# Reading a Nanobody Interface on Bacteriohemerythrin

The target is a bacteriohemerythrin from the Halanaerobiaceae, possibly one domain of a longer protein. Hemerythrins are helical proteins that bind oxygen at a pair of iron atoms.

Target sequence: MFEWKDSYSVGIEEIDKQHKNLLGIGEELVYVMENTTKGLDQYDEIKRLLKELYDYTVYHFTAEEKLMKKYDFIDLPSHQFQHKLFVKKIEEIDLDEFDNDQIDSTFKIMEFLSNWITNHILKIDPQYSKVLREKGVR

The binder is a nanobody, a single antibody domain that reaches its target mainly through three loops, CDR1, CDR2 and CDR3.

Starting nanobody: QVQLQESGGGLVQAGGSLRLSCAGSGRTRGIPAMAWFRQAPGKEREFVSSIEWLDGDAVYRDSVKGRFTIARDNAANAVYLQMNSLKPEDTAVYYCAAKNYKTGSYYWGQGTQVTVSS

Predicted starting complex, target first:
């Protein structure tokens, strides 16, 4: 889950860097969750990483939307809607009462988010990145 | 968390040029903007220039517009300030600053002295 591949590049250096960072947070979170199911007590670290995942997702989506707005990308509202749905999925995780019973449901959410990110980067982001690259954005 | 190292300051005659460099190090996942500020003796620190990391948009203080150019190097995590047509009024300690994406506040460098003689 959350593995970066060179095929994920959208040809915009700062966006590729942010995609790698976002995937890196997800990968670290899954690793810590796996250790916790093996009996290591890392619930505080899981909560910290979930908060970091949320914060970085908002930062990254804001950056993408800023670029799309700057260059008048026609389908910006559709992208914003998809971004809101992704953020809402992260928000389903109750950080205040996180315990061992929630770990299995959180793994399912992380698996969904990983597949969503991969599809979004491969199928959706090129819609705007291709247009922006034609305008000289690198 | 973020450490900034300025370089390139020094003594130069009026009309001359200097190029300041600022390299960032330390753990961070994002720096949305970097900036230069300056402080002359007995005065408040003042904004000089900023650059957005995402798209390279630059803003300049009016008094330096046309003389100073800010640039970024994404691969080096560095920002530069090319200062041309320097005036004695440009004499100050120049500080590099990096914006924290979570809080919007700045991380500060230690500063580099620029002295412009008549």
């Amino acid at each position: 889950m959350f593995e970066w591949k060179d095929s994920y590049s959208v040809g915009i250096e700062e966006i590729d860097k942010q995609h790698k960072n976002l995937l890196g947070i997800g990968e670290e979170l899954v690793y810590v969750m796996e250790n916790t199911t093996k009996g290591l007590d890392q619930y505080d670290e899981i909560k910290r990483l979930l908060k970091e995942l949320y914060d970085y997702t908002v930062y990254h989506f804001t950056a993408e939307e800023k670029l799309m707005k700057k260059y008048d990308f026609i389908d910006l509202p559709s992208h914003q809607f998809q971004h809101k749905l992704f953020v809402k999925k992260i928000e389903e995780i109750d950080l205040d009462e996180f315990d061992n019973d929630q770990i299995d449901s959180t793994f399912k959410i992380m698996e969904f988010l990983s597949n969503w990110i991969t599809n979004h980067i491969l199928k959706i982001d090129p819609q705007y990145s291709k247009v922006l690259r034609e305008k000289g954005v690198r | 968390q973020v450490q900034l190292q300025e370089s390139g300051g020094g003594l130069v005659q009026a009309g001359g040029s200097l190029r300041l460099s600022c390299a960032g190090s330390g753990r961070t996942r994002g720096i949305p903007a970097m900036a230069w500020f300056r402080q002359a003796p007995g005065k408040e620190r003042e904004f000089v220039s900023s650059i957005e990391w995402l798209d390279g948009d630059a803003v300049y203080r009016d008094s330096v517009k046309g003389r100073f150019t800010i640039a970024r190097d994404n691969a080096a995590n560095a920002v530069y300030l090319q200062m041309n047509s320097l005036k004695p009024e440009d004499t100050a300690v120049y500080y590099c600053a990096a914006k924290n994406y979570k809080t919007g506040s700045y991380y500060w460098g230690q500063g580099t002295q620029v002295t412009v003689s008549s």

Both chains are numbered sequentially as shown, not by an antibody scheme. All structures and binding effects here are computed, and none has been measured.

The site lies mostly on the target's helices. It mixes acids (E13, E14, E52, D55), lysines (K17, K66, K70), the aromatic rings of Y56 and Y59, and a small greasy patch at A63 and L67. In the starting model, CDR1 residue R29 lies near N21, Y56 and the acids E28 and E52. CDR2 residue L54 covers the greasy patch, its neighbor D55 pairs with K70, and CDR3 residue Y101 rests on the two tyrosines.

## Round 1: Y101W

The substitution Y101W swaps one CDR3 aromatic for a larger one. The modelled interaction gets stronger, and W101 is carried forward. Y101 packs against the target's Y56 and Y59; W101 keeps both and adds D55. Nearby, the binder's K102 now forms a salt bridge with D55. A likely reason is that tryptophan's broader aromatic surface covers more of this tyrosine-rich patch.

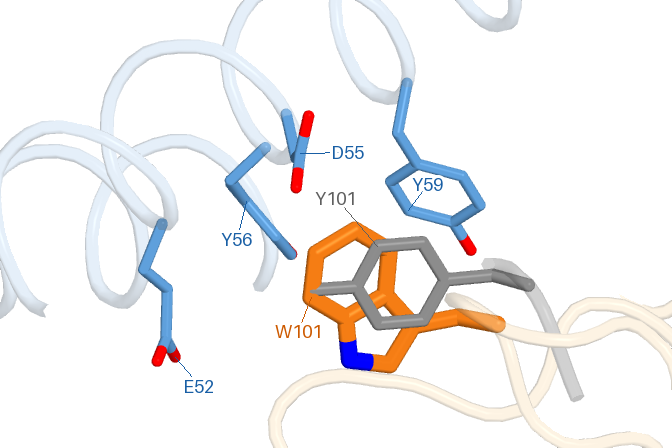
Close-up of Y101W, with the old side chain in gray, the new one in orange, and target residues E52, D55, Y56 and Y59 in blue. Dashes in these pictures mark polar contacts in a single prediction; the discussion ignores those that don't recur across predictions.

## Round 2: L54V

In CDR2, L54V trims a greasy side chain while keeping it greasy. The result is a large predicted loss, so the incumbent keeps L54. There, the leucine packs against the target's A63 and L67 and against E14 and K66 beside them. The model finds no reliable placement for V54. Valine is smaller, so it may fill the patch less well in this setting.

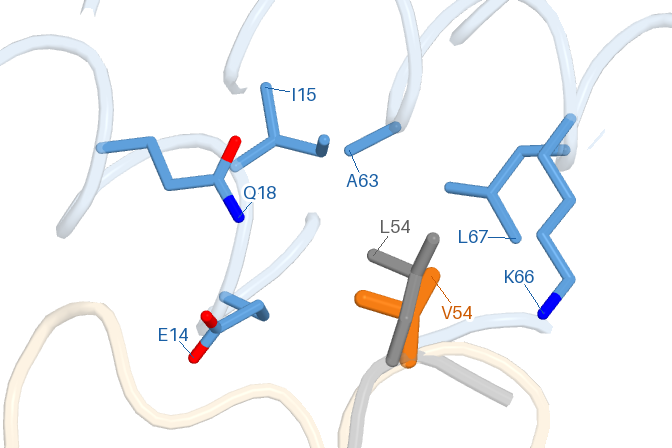
Close-up of L54V, laid onto the earlier design's pose, with target residues E14, I15, Q18, A63, K66 and L67.

## Round 3: I31T

I31T replaces a greasy CDR1 side chain with a smaller, polar one. Predicted affinity is far lower, and I31 stays. This is hard to read from the contacts: I31 only grazes the target's Y59, so little direct contact is at stake, and the position of T31 is not modelled with confidence. The contacts leave the size of the drop unexplained.

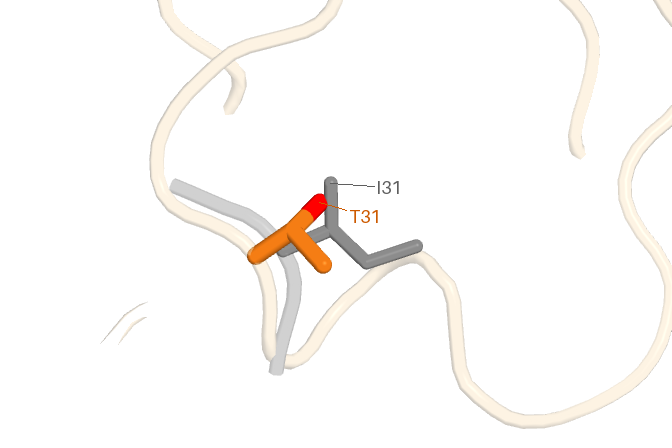
Close-up of I31T, laid onto the earlier design's pose; no target residue is close enough to be drawn.

## Round 4: D57G

D57G removes a charged side chain at the far end of CDR2. The predicted effect is close to nil, and the incumbent is unchanged. D57 forms a salt bridge with the target's K70, whereas G57, which has no side chain, makes no steady contact. That bridge therefore seems to add little here, perhaps because D55 also pairs with K70.

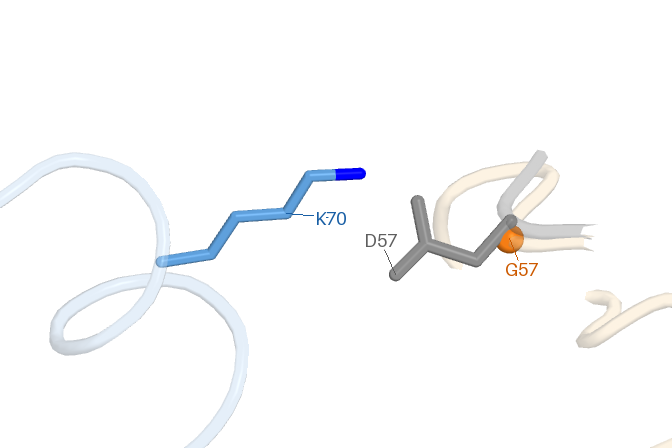
Close-up of D57G, with target residue K70.

## Round 5: W53Y

W53Y exchanges one CDR2 aromatic for another. It is predicted to impair binding severely, so W53 remains. In the incumbent, W53 packs against the target's E14; Y53 has no dependable modelled position. Tyrosine is smaller but still aromatic, and losing a single contact with E14 does not account for so large a drop.

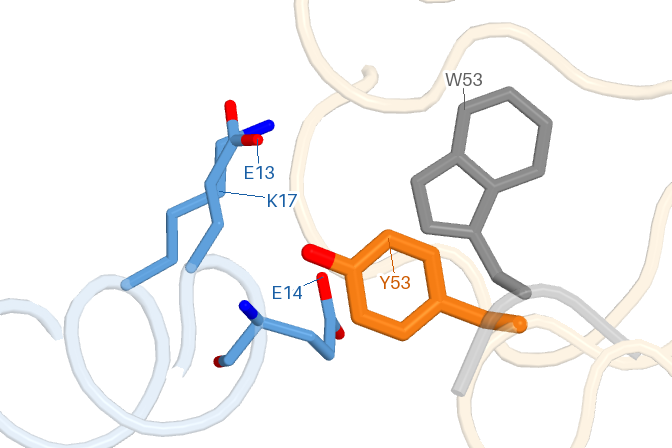
Close-up of W53Y, laid onto the earlier design's pose, with target residues E13, E14 and K17.

## Round 6: W101F

W101F returns to the CDR3 position changed in the first round, this time with phenylalanine. The modelled interaction gets weaker, and W101 stays. F101 still packs against the target's D55, Y56 and Y59, so the list of partners is the same. The likelier difference is size: phenylalanine offers less aromatic surface than tryptophan. Elsewhere, the binder's R29 now packs against N21, while R27 sits near R48, a pairing of like charges.

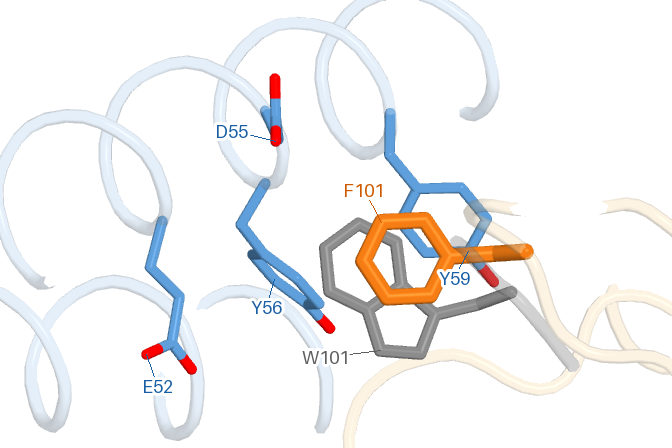
Close-up of W101F, with target residues E52, D55, Y56 and Y59.

## Round 7: R29W, W53R, L54M and D55E

Four substitutions arrive together: R29W in CDR1, and W53R, L54M and D55E in CDR2. Together they bring a large predicted loss, and none is kept. The incumbent's R29 forms salt bridges with the target's E28 and E52 and packs against I25 and Y56, while its backbone hydrogen-bonds to N21 and Y56. W53 meets E14, L54 covers the greasy patch, and D55 pairs with K70. None of the four replacements has a trustworthy modelled position, and the blame cannot be divided among them.

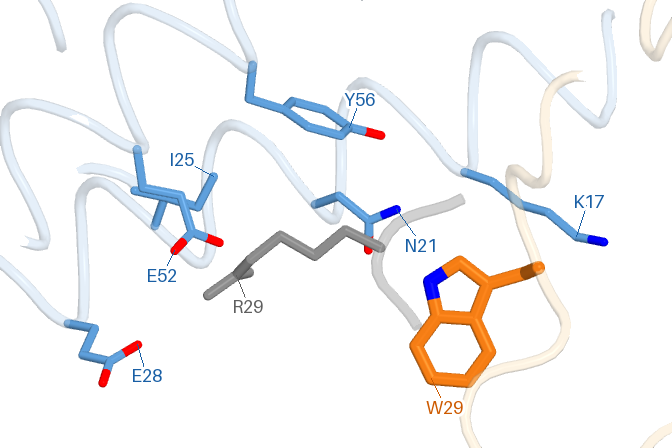
Close-up of R29W, laid onto the earlier design's pose, with target residues K17, N21, I25, E28, E52 and Y56.

## Round 8: L54E

L54E puts a negative charge where CDR2 meets the greasy patch. Predicted affinity falls steeply, and L54 is retained. The leucine touches the target's A63 and L67, with E14 and K66 alongside; E54 cannot be placed with confidence. A charged side chain is poorly suited to greasy neighbors, and E14 carries the same charge. K66 could in principle attract it, but evidently not enough to rescue the prediction.

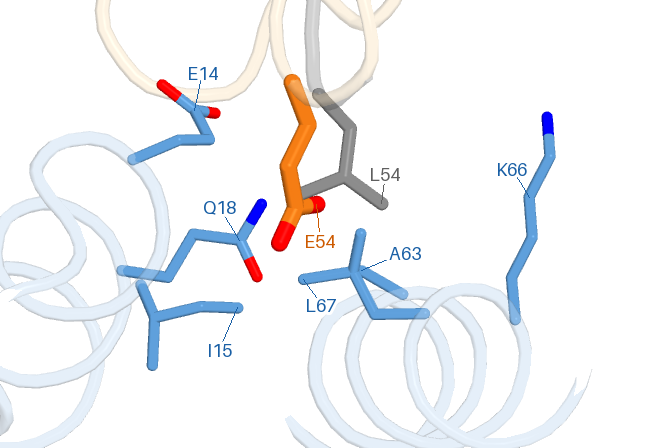
Close-up of L54E, laid onto the earlier design's pose, with target residues E14, I15, Q18, A63, K66 and L67.

## Round 9: D55H

D55H takes the negative charge from the middle of CDR2. The predicted effect is strongly negative, so D55 stays. In the incumbent it packs against the target's K70 and forms a salt bridge with it, while H55 gets no confident placement. Histidine is neutral or positive, so it cannot replace an acid facing a lysine, which probably contributes to the loss.

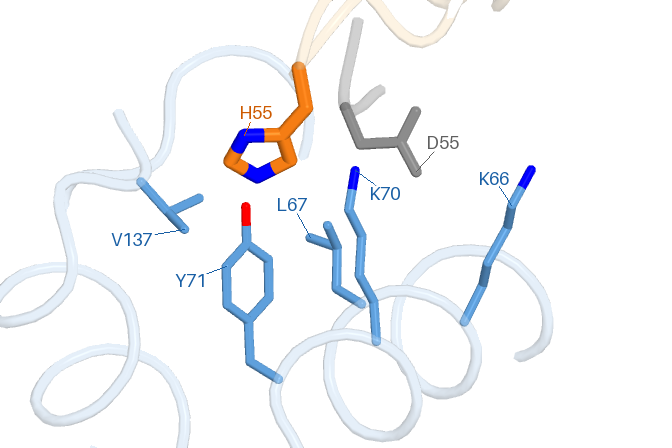
Close-up of D55H, laid onto the earlier design's pose, with target residues K66, L67, K70, Y71 and V137.

## Round 10: G30H, P32W, L54H and W101I

This round combines G30H and P32W in CDR1, L54H in CDR2 and W101I in CDR3. The set is predicted to impair binding badly, and the incumbent stands. Before the change, G30 lies close to the target's N21, P32 packs against Y59, L54 covers the greasy patch, and W101 spans D55, Y56 and Y59. No replacement is placed reliably. Two main contact residues change at once, so the loss cannot be pinned on either.

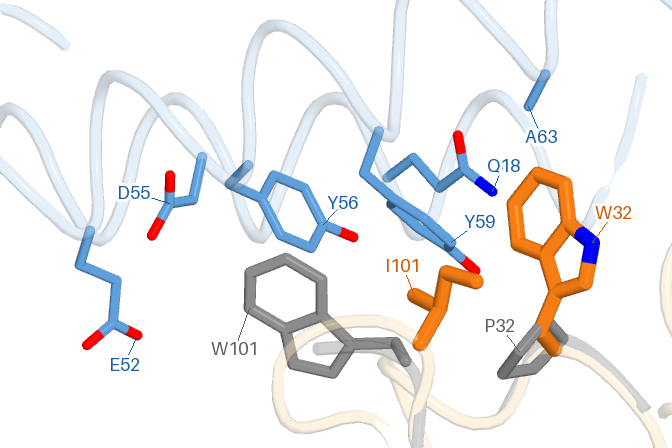
Close-up of W101I and P32W, laid onto the earlier design's pose, with target residues Q18, E52, D55, Y56, Y59 and A63.

## Round 11: L54F

L54F keeps position 54 greasy but makes it larger and aromatic. Again there is a large predicted loss, and L54 holds its place. Its contacts with the target's E14, A63, K66 and L67 have no confident counterpart for F54. Phenylalanine is greasy enough, so its bulk may be the problem.

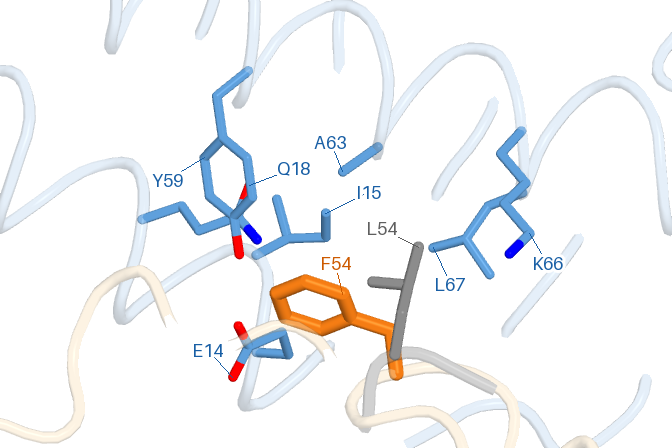
Close-up of L54F, laid onto the earlier design's pose, with target residues E14, I15, Q18, Y59, A63, K66 and L67.

## Round 12: R29Q

R29Q removes the positive charge from CDR1 but keeps a polar side chain. Predicted affinity is about the same, and the incumbent keeps R29. Q29 gives up the salt bridges with the target's E28 and E52, yet it packs against N21 and keeps the backbone hydrogen bond to Y56. The binder's N74 also gains hydrogen bonds to E14 and K17. The arginine's charge pairs thus appear dispensable.

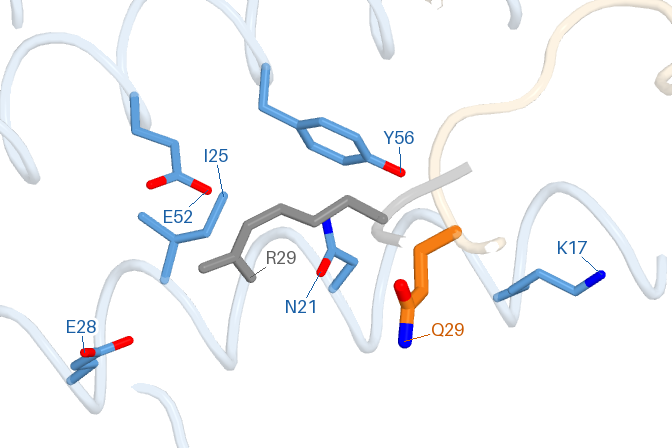
Close-up of R29Q, with target residues K17, N21, I25, E28, E52 and Y56.

## Round 13: W53L

W53L replaces the CDR2 tryptophan with a smaller, non-aromatic side chain. This one brings a predicted gain, and L53 joins W101 in the new incumbent. The contacts do not make the reason obvious. L53 only brushes the target's E14, where W53 packed against it, and the binder's E52 loses its salt bridge with K66. In return, N74 hydrogen-bonds to E14, though D73 moves close to E13, which has the same charge.

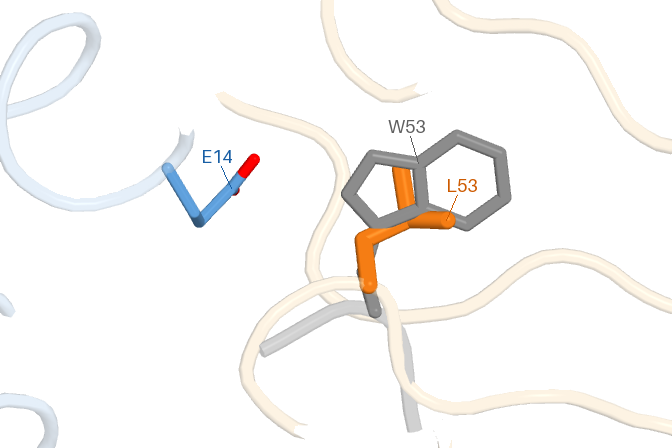
Close-up of W53L, with target residue E14.

## Round 14: R29P, E52V, D57E and K102R

The next set is R29P in CDR1, E52V and D57E in CDR2, and K102R in CDR3. Predicted affinity drops sharply, and all four are dropped. In the incumbent, R29 bridges to the target's E28 and E52, D57 to K70, and K102 to D55, while the binder's own E52 barely reaches K66. None of the new side chains settles into a confident position. D57E and K102R preserve charge, but the combination cannot show whether either is harmless.

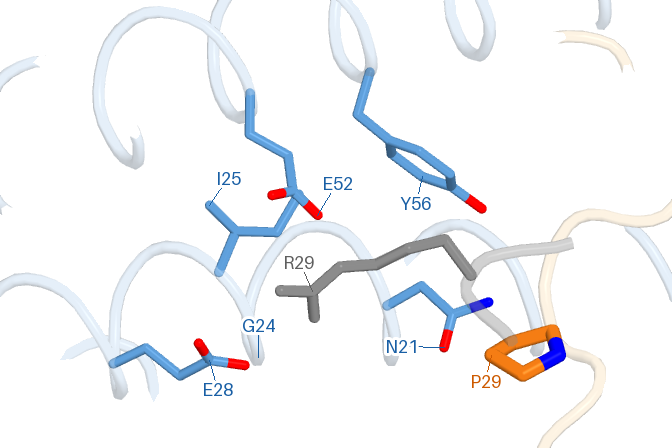
Close-up of R29P, laid onto the earlier design's pose, with target residues N21, G24, I25, E28, E52 and Y56.

## Round 15: L54F

L54F is tried again, now beside L53 instead of W53. The modelled interaction is once more far weaker, and L54 stays. The leucine still packs against the target's E14, A63, K66 and L67, and F54 still lacks a reliable placement. A smaller neighbor does not make the larger ring acceptable, which again fits a limit on size.

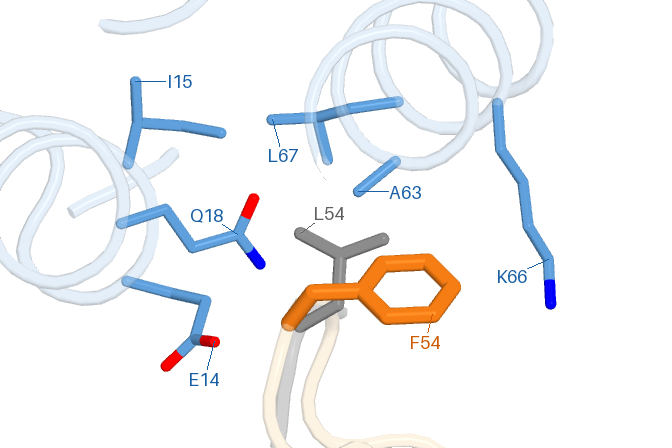
Close-up of L54F, with target residues E14, I15, Q18, A63, K66 and L67.

## Round 16: R29E, I31T, P32A and L54V

Three CDR1 substitutions, R29E, I31T and P32A, come with L54V in CDR2. Together they are predicted to improve binding, and all four are carried forward. E29 trades the arginine's acidic partners for packing against the target's K17 and N21; its negative charge suits the lysine. T31 only grazes E14 and Y59, A32 packs against Y59, and V54 still covers A63 and L67 beside E14. L53 now packs against E14, while D55 shifts its salt bridge from K70 to K66 and gains a backbone hydrogen bond to K70. I31T and L54V each did badly alone, in the earlier W53 background, so their effect seems to depend on context. The gain belongs to the set.

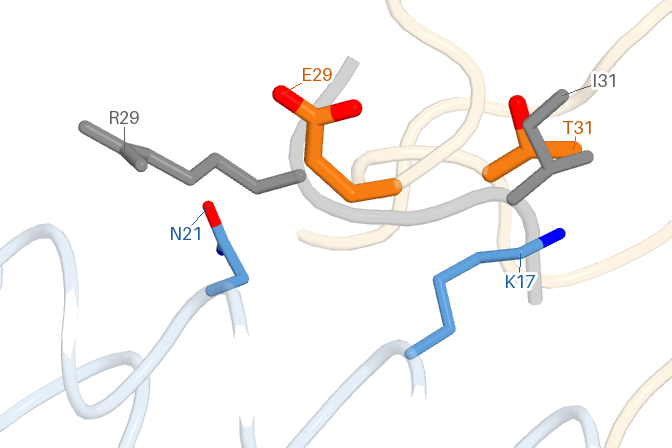
Close-up of R29E and I31T, with the old binder laid onto the new pose and target residues K17 and N21.

## The best design

The incumbent after this round is the best design overall. It carries Y101W, W53L, R29E, I31T, P32A and L54V, and its predicted affinity is far higher than the starting design's. Its interface is modelled with moderate confidence.

Final nanobody: QVQLQESGGGLVQAGGSLRLSCAGSGRTEGTAAMAWFRQAPGKEREFVSSIELVDGDAVYRDSVKGRFTIARDNAANAVYLQMNSLKPEDTAVYYCAAKNWKTGSYYWGQGTQVTVSS

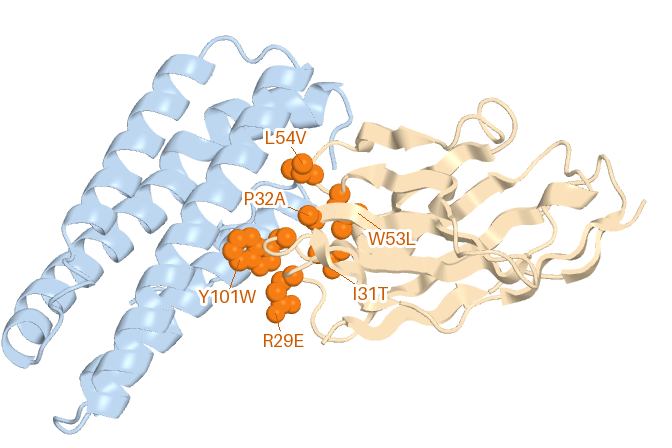
The whole final complex, with the target in pale blue, the binder in pale orange, and the side chains that differ from the start as orange spheres.

## What this target wants from a binder

The predictions favor a broad aromatic side chain at position 101, against the target's Y56 and Y59: tryptophan outranks both tyrosine and phenylalanine.

Position 54 calls for a compact, greasy side chain against A63 and L67. Leucine serves in the earlier designs and valine in the final one, though valine fails alone in the first setting. Phenylalanine fails in two backgrounds and glutamate in one, so bulk and charge are best avoided here.

Position 55 favors aspartate, facing K66 and K70; histidine is costly, and glutamate was tried only within a losing group. The acid at 57 also reaches K70, but seems dispensable.

Position 53 favors leucine near E14 over tryptophan or tyrosine, for reasons the contacts leave open. Position 29 is tolerant: glutamine matches arginine, and glutamate works within the final set, near K17. Threonine at 31 and alanine at 32 are supported only as part of that set, so they are best treated as a package with E29 and V54.